Nanobody mutants against a DUF1508 domain-containing protein

Target, a DUF1508 domain-containing protein from Bacteroidota: MGLFIITKRTNGDYQFNLKAANGQIILTSEGYSTKNSCHRGIQSVIENSQIDSQFDRKTSTNGFYYFILKARNGEIIGVSQMYASEAGRENGIYSVKINAIQSQIADKS

Starting nanobody, numbered sequentially rather than by an antibody scheme: EVQLVESGGGLVQPGGSLRLSCAASGFTISHDIMHWVRQAPGKGLEWIGRIWGEWLINYAPSLKSLVTISRDNSKNTLYLQMNSLRAEDTATYYCVRENLRSSSKEENHWGQGTTVTVSS

Co-folded model of the target and the binder:
Amino acid sequence: MGLFIITKRTNGDYQFNLKAANGQIILTSEGYSTKNSCHRGIQSVIENSQIDSQFDRKTSTNGFYYFILKARNGEIIGVSQMYASEAGRENGIYSVKINAIQSQIADKS
Amino acid sequence: EVQLVESGGGLVQPGGSLRLSCAASGFTISHDIMHWVRQAPGKGLEWIGRIWGEWLINYAPSLKSLVTISRDNSKNTLYLQMNSLRAEDTATYYCVRENLRSSSKEENHWGQGTTVTVSS
């Protein structure tokens, strides 16, 4: 259902995006210096997305809504797209929860 | 101390292009969300776009084809490239740091702005 896509960026970092079944990118990771740490980041998303308190709901400077997903140690493991409403953001959180646990990995690095 | 200093503004003719810079100090620009925002004379704030890392970039739909946000991490500097400028692009342009580790808008940092005037 969901798809984690790993790419190697021009700066040499590995980075993943989580795609929902409809093809939209619903969570964007930080850069990782190694592929192994990128994979650990994916596993962290899978685990932490099942814990509602690990989603930090935010309002951006422009009044749009987004969220971040945190690991247990407080590190940021993903940032969402922008939503026009709080309801949209909640739908986005739900989308991450269902797509992360039923996901495949496509390594395009 | 966190500081943001915008530069590159000035007078430009309609149809022209301009590249604005935002030099950041006191934090690492790639670790936070950076925004460009503008305010035309007598109007409210208008969001232009945001960037996080090298890969998460979002633009206001009305400006998507006219602007490009980029950064140079080695200089800790954010850029706004603007093309096909029109009179309605006359504004003061601000860069804004949004600290991801804070839940309060009061911890966002703003530069003093740089003024762009589009006039023949």
């Amino acid at each position: 259902m969901g798809l984690f896509i790993i790419t190697k960026r021009t700066n040499g970092d590995y980075q993943f995006n989580l795609k929902a079944a409809n093809g939209q990118i619903i969570l964007t990771s930080e850069g990782y210096s190694t592929k192994n740490s990128c994979h650990r980041g994916i596993q962290s998303v899978i685990e932490n997305s099942q814990i509602d308190s690990q989603f930090d709901r935010k309002t951006s400077t422009n009044g749009f809504y987004y969220f971040i997903l945190k690991a247990r140690n407080g590190e940021i493991i993903g940032v969402s797209q922008m939503y026009a409403s709080e309801a949209g953001r909640e739908n986005g959180i739900y989308s991450v929860k269902i797509n992360a646990i039923q996901s495949q990995i496509a390594d395009k690095s | 101390e966190v500081q943001l200093v915008e530069s590159g503004g000035g007078l430009v003719q309609p149809g022209g292009s301009l590249r604005l810079s935002c030099a950041a100090s006191g934090f690492t620009i790639s670790h936070d969300i950076m925004h460009w925002v503008r305010q035309a004379p007598g109007k409210g704030l208008e969001w232009i776009g945001r960037i996080w890392g090298e890969w998460l970039i979002n633009y206001a739909p009305s400006l998507k084809s006219l602007v490009t946000i980029s950064r140079d991490n080695s200089k800790n500097t954010l850029y706004l490239q603007m093309n096909s400028l029109r009179a309605e692009d006359t504004a003061t342009y601000y860069c804004v740091r949004e600290n991801l580790r804070s839940s309060s808008k009061e911890e966002n940092h703003w530069g003093q702005g740089t003024t762009v005037t589009v006039s023949s």

All structures, and every gain, loss or preservation of binding, were computed rather than measured.

1. H35A+E54T changed CDR1 His35, which grazed target Ser60 and Thr61, and CDR2 Glu54, which grazed target Arg9, Thr10 and Asn11. The predicted effect was strongly negative, and the starting design remained the current lead. No reliable pose emerged, a loss that such faint contacts did not explain.

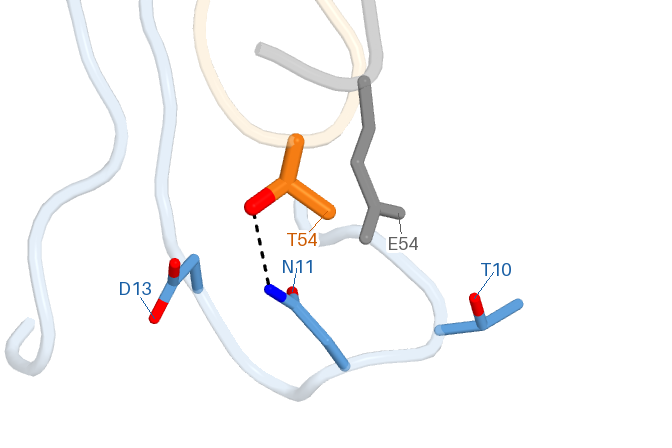
E54T beside target Thr10, Asn11 and Asp13, with the old side chain gray, the new one orange and target residues blue. Each close-up shows one of several predicted models, with close polar atoms joined by dashes; a bond that most other predictions lack is treated as absent in the text.

2. I33F+K105R replaced CDR1 Ile33, which rested on target Tyr66, and CDR3 Lys105, which skimmed target Thr59, Ser60 and Thr61. Predicted affinity was about unchanged, and neither mutation was kept. Phe33 reached target Tyr66, Val79 and Met82, and Arg105 met target Thr59. Losses may have offset the gains: binder Leu56 left target Thr28 and Val79, while binder Arg50 traded its hydrogen bond to the target's Ser80 backbone for one to Ser60.

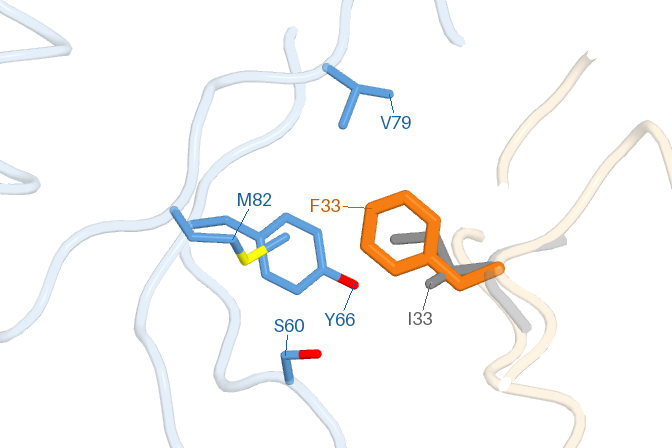
I33F with target Ser60, Tyr66, Val79 and Met82.

3. E54D shortened the CDR2 acid lying loosely beside target Arg9, Thr10 and Asn11. By the model, this mutant was more likely to bind, and it became the current lead. The Asp54 backbone hydrogen-bonded to target Arg9, and binder Glu98 gained a salt bridge to target Lys58, although binder Ile33 left target Tyr66. The shorter side chain may have seated the loop better while preserving its charge.

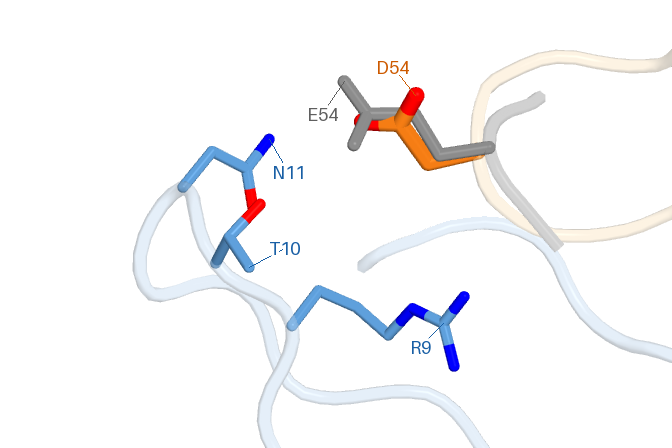
E54D with target Arg9, Thr10 and Asn11.

4. L56K put a charge where CDR2 Leu56 lay against target strand residues Thr28 and Val79. Predicted affinity decreased sharply, and Leu56 stayed. The model found no dependable pose, plausibly because lysine suited this largely nonpolar patch poorly.

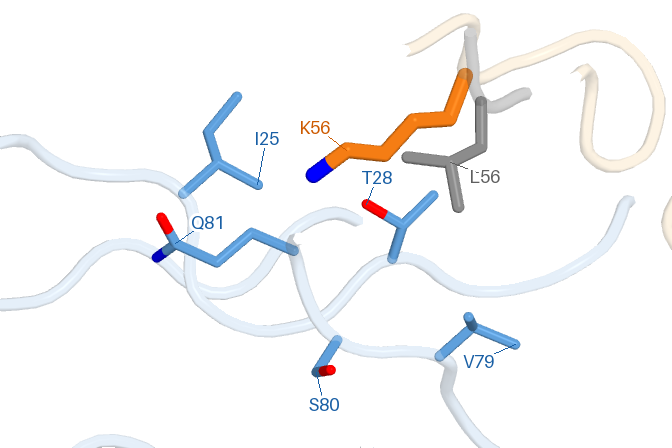
L56K overlaid on the earlier pose, with target Thr28, Val79 and Ser80.

5. K105P altered a CDR3 lysine that had no stable target contact in the current lead. The predicted effect was positive, and the mutation was carried forward. Pro105 only brushed target Thr59, but binder Ile33 now met target Ile68, and binder His35 packed against and hydrogen-bonded to target Tyr66. Proline restricts the backbone, so the benefit may have come indirectly through loop shape.

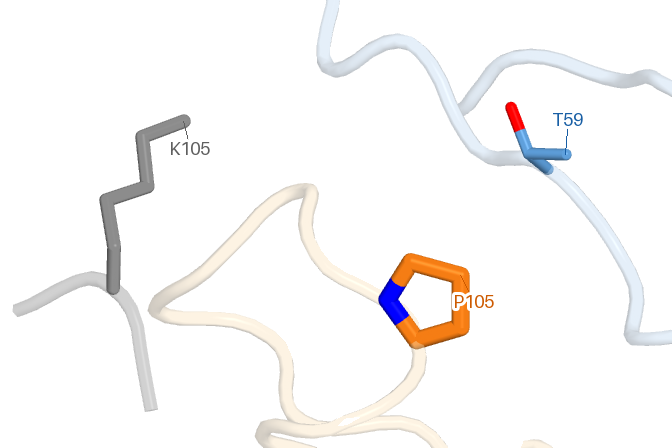
K105P near target Thr59, with the earlier binder overlaid on the mutant's pose.

6. E98I removed the CDR3 carboxylate that formed a salt bridge with target Lys58 and a hydrogen bond with target Tyr66. The model rated the mutant far less likely to bind, and it was dropped. No trustworthy pose remained, probably because isoleucine could supply neither polar interaction.

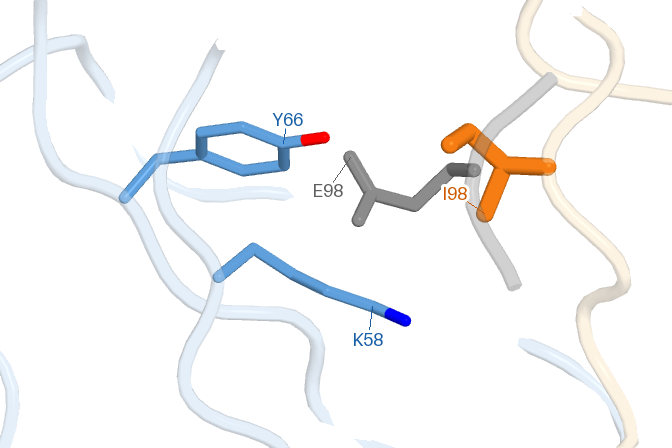
E98I with target Lys58 and Tyr66.

7. L56W enlarged the CDR2 side chain resting on target Thr28 and Val79. A large decrease in predicted affinity left the current lead in place. The binder could not be placed with confidence. Together with L56K, this suggested that size mattered here as well as nonpolar character.

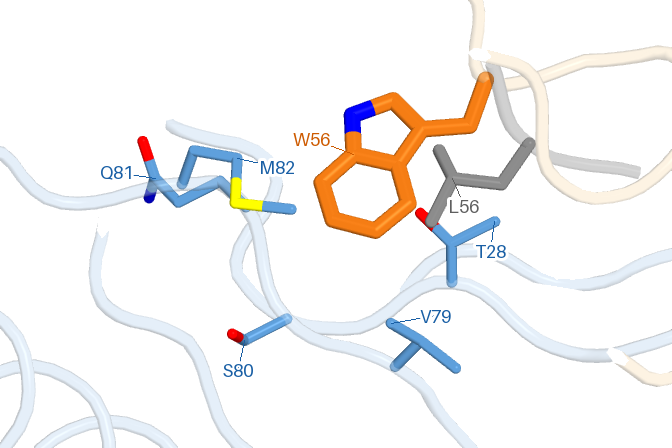
L56W with target Thr28, Val79 and Met82.

8. R50N+L56I changed two CDR2 residues. Arg50 lay against target Tyr66 and Met82 and hydrogen-bonded to the target's Ser80 backbone, while Leu56 covered target Thr28 and Val79. The predicted effect was heavily negative, and both mutations were discarded. The pose was uncertain. Asparagine may have lacked arginine's reach, or isoleucine's branching may have fitted badly, but the pair did not separate these causes.

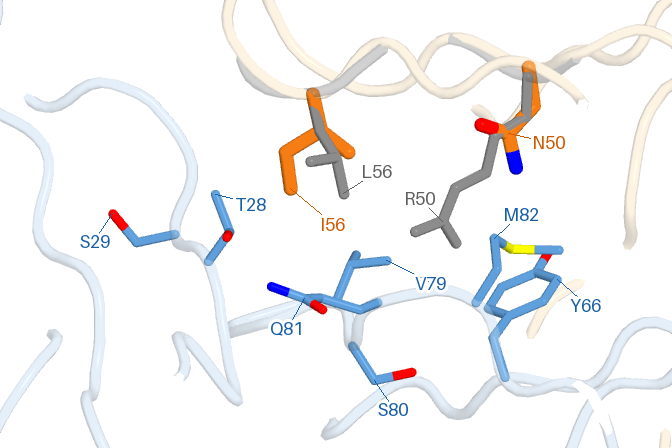
R50N+L56I overlaid on the earlier pose, with target Thr28, Tyr66, Val79, Ser80 and Met82.

9. R50Y+W52Y placed tyrosines at Arg50, the partner of target Tyr66, Ser80 and Met82, and at CDR2 Trp52, which sat against target Ser29, Glu30, Ile76 and Val79. Binding became much less likely by the model, so the current lead stood. No convincing complex formed. Losing arginine's long, flexible hydrogen-bond donor was one possible cause, and adding a hydroxyl at position 52 was another.

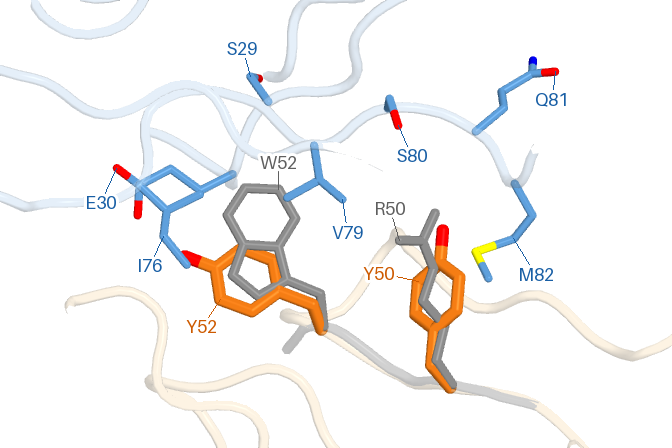
R50Y+W52Y overlaid on the earlier pose, with target Ser29, Glu30, Ile76, Val79, Ser80 and Met82.

10. W52R exchanged the aromatic ring covering target Ser29, Glu30, Ile76 and Val79 for a charged chain. Predicted affinity decreased steeply, and the mutation was not kept. There was no reliable pose to inspect. Any attraction to target Glu30 apparently could not replace ring packing on the hydrophobic strand residues.

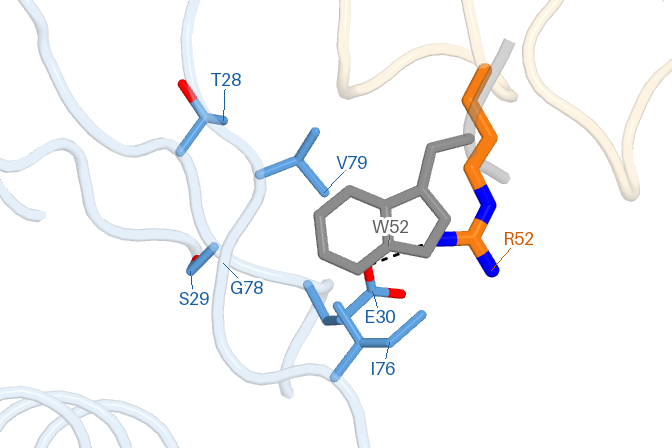
W52R with target Ser29, Glu30, Ile76 and Val79.

11. D54W+L56I replaced Asp54, which by now held target Arg9 through a salt bridge as well as its backbone hydrogen bond, and Leu56, which touched target Thr28 and Val79. The pair had a large negative predicted effect and was set aside. The model settled on no clear pose. Lost charge pairing, added bulk or altered branching could each have contributed.

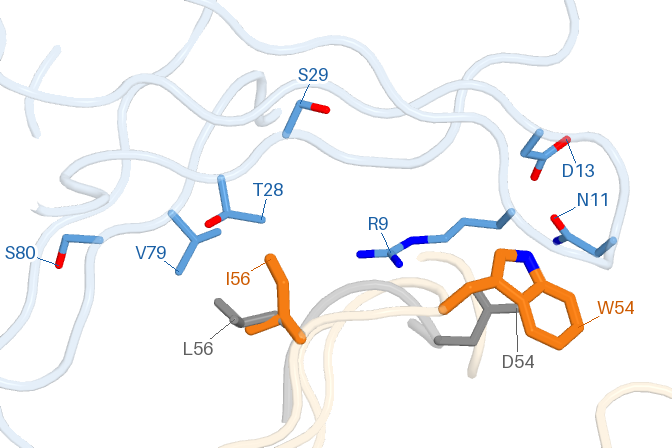
D54W+L56I with target Arg9, Asn11, Thr28 and Val79.

12. R50K+D54G shortened the basic residue contacting target Tyr66, Ser80 and Met82 and removed the acid paired with target Arg9. This mutant was far less likely to bind, by the model, and went no further. Its placement was unreliable. Lysine may have been a poor substitute for the guanidinium group, or glycine may have loosened CDR2 while giving up the salt bridge.

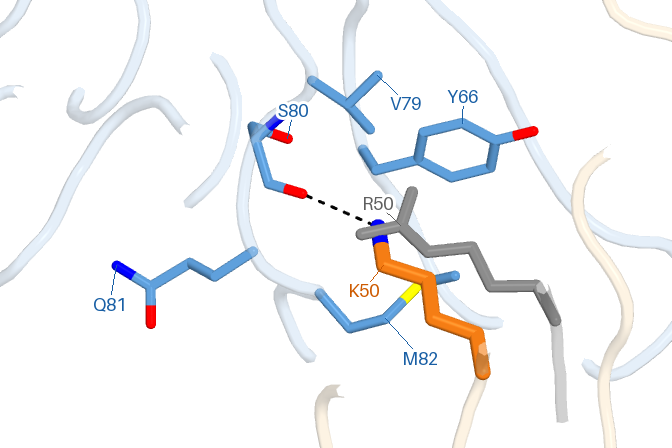
R50K with target Tyr66, Ser80 and Met82.

13. S102Y enlarged a CDR3 serine whose backbone hydrogen-bonded to target Lys58. Predicted affinity decreased greatly, and serine was retained. No credible pose was obtained. A backbone bond need not depend on the side chain, so the contact alone did not explain this, though the ring may have crowded the loop.

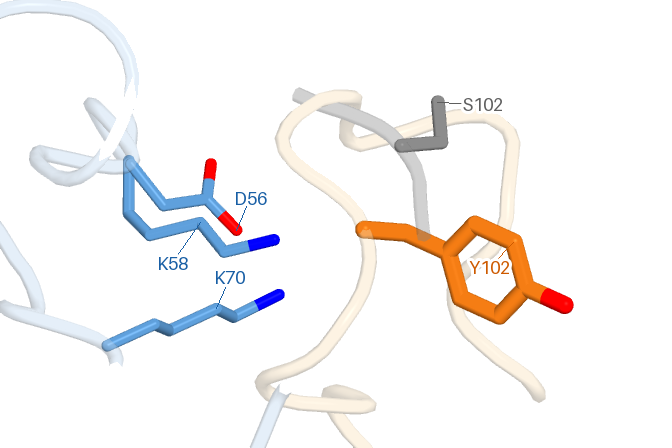
S102Y overlaid on the earlier pose, with target Asp56, Lys58 and Lys70.

14. E98L put a nonpolar residue of similar size in place of the glutamate bonded to target Lys58 and Tyr66. The predicted effect was strongly negative, and Glu98 stayed. As with isoleucine, the pose was unresolved, which pointed to the missing carboxylate more than to side-chain shape.

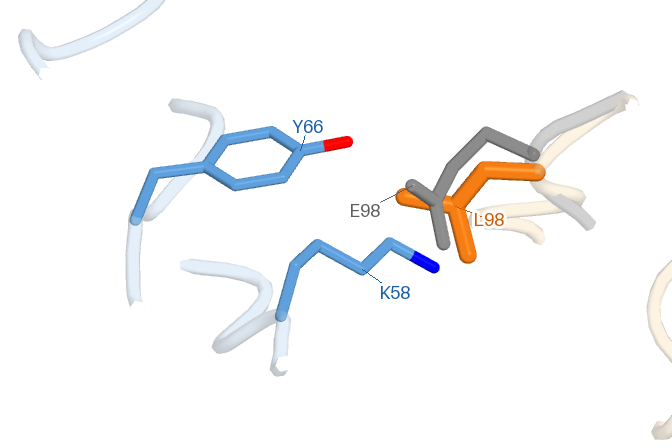
E98L overlaid on the earlier pose, with target Lys58 and Tyr66.

15. I29F+W52F changed CDR1 Ile29, which had no lasting target contact, and Trp52, which covered target Ser29, Glu30, Ile76 and Val79. Predicted affinity increased, and both mutations entered the current lead. Phe52 kept the same partners, while Phe29 still made no consistent contact. Binder Ile33 gained packing against target Ile76, and binder Asn58 gained a hydrogen bond to target Gln81. The smaller ring may have let its neighbors settle closer, or Phe29 may have adjusted CDR1, but neither mutation was tested alone.

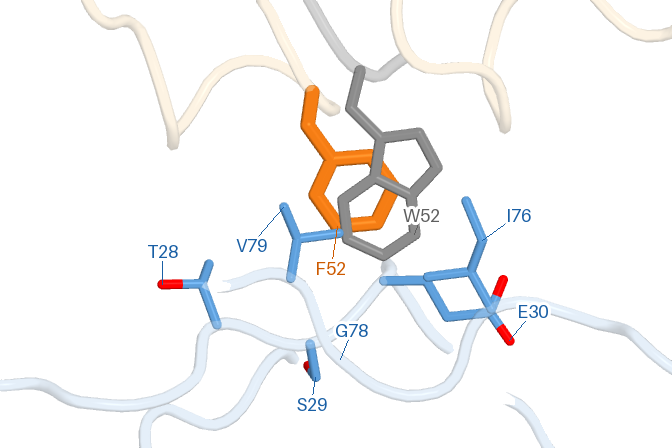
W52F with target Ser29, Glu30, Ile76 and Val79.

16. N58T replaced the CDR2 asparagine that hydrogen-bonded to target Gln81 and leaned on target Met82. The model judged the mutant less likely to bind, and Asn58 was kept. Thr58 still touched target Met82 but lost the hydrogen bond, probably because its hydroxyl could not reach as far as the amide.

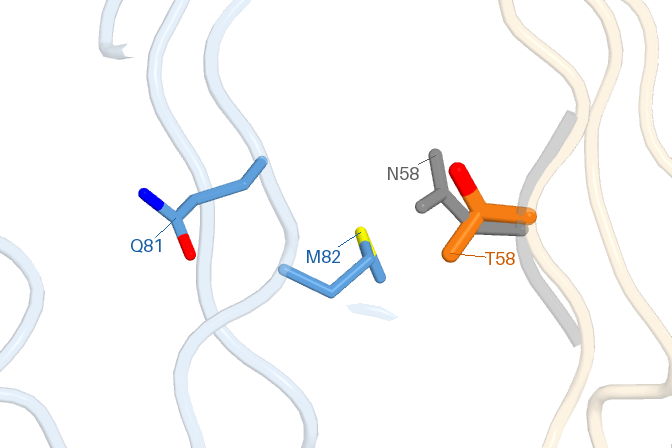
N58T with target Gln81 and Met82.

The best design overall was mutant 15, which carried I29F+W52F+E54D+K105P. It had a confidently modelled interface and was predicted to be far more likely to bind than the start.

Its sequence: EVQLVESGGGLVQPGGSLRLSCAASGFTFSHDIMHWVRQAPGKGLEWIGRIFGDWLINYAPSLKSLVTISRDNSKNTLYLQMNSLRAEDTATYYCVRENLRSSSPEENHWGQGTTVTVSS

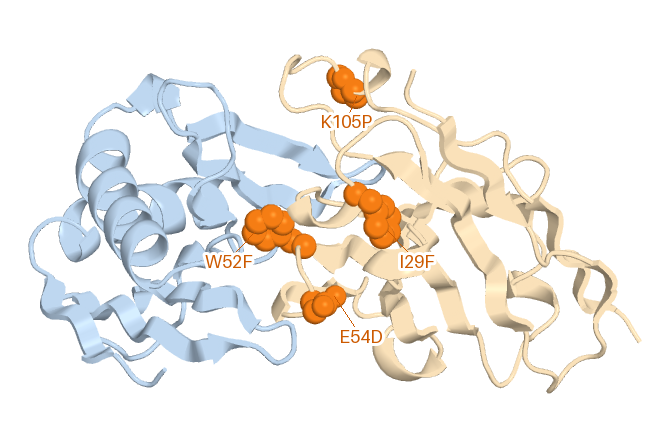
The whole final complex, with the target pale blue, the binder pale orange and side chains that differ from the start as orange spheres.

The predictions favored a binder that combined close-fitting CDR2 packing with specific polar contacts. Binder position 52 suited an aromatic ring over target Ser29, Glu30, Ile76 and Val79, with phenylalanine in the best design, and position 56 suited leucine against target Thr28 and Val79. The favored polar residues were Glu98 for target Lys58 and Tyr66, Asn58 for target Gln81, and aspartate rather than glutamate at position 54, near target Arg9. Binder Arg50, bonded to the target's Ser80 backbone, also appeared worth keeping, although it was only changed in double mutants.

In CDR3, the model preferred a small serine at 102 and proline at 105. Binder Ile33 added hydrophobic contact with target Ile68, Ile76 and Val79. Among the untested binder positions, Trp55 lay against target Arg9, Gln15, Glu30 and Gly31, while framework Val37, Leu45, Trp47 and Trp110 met the target loop around Thr61. The predictions argued most clearly against a positive charge at binder position 52 or 56, a bulky ring at 56 or 102, and a nonpolar replacement for Glu98.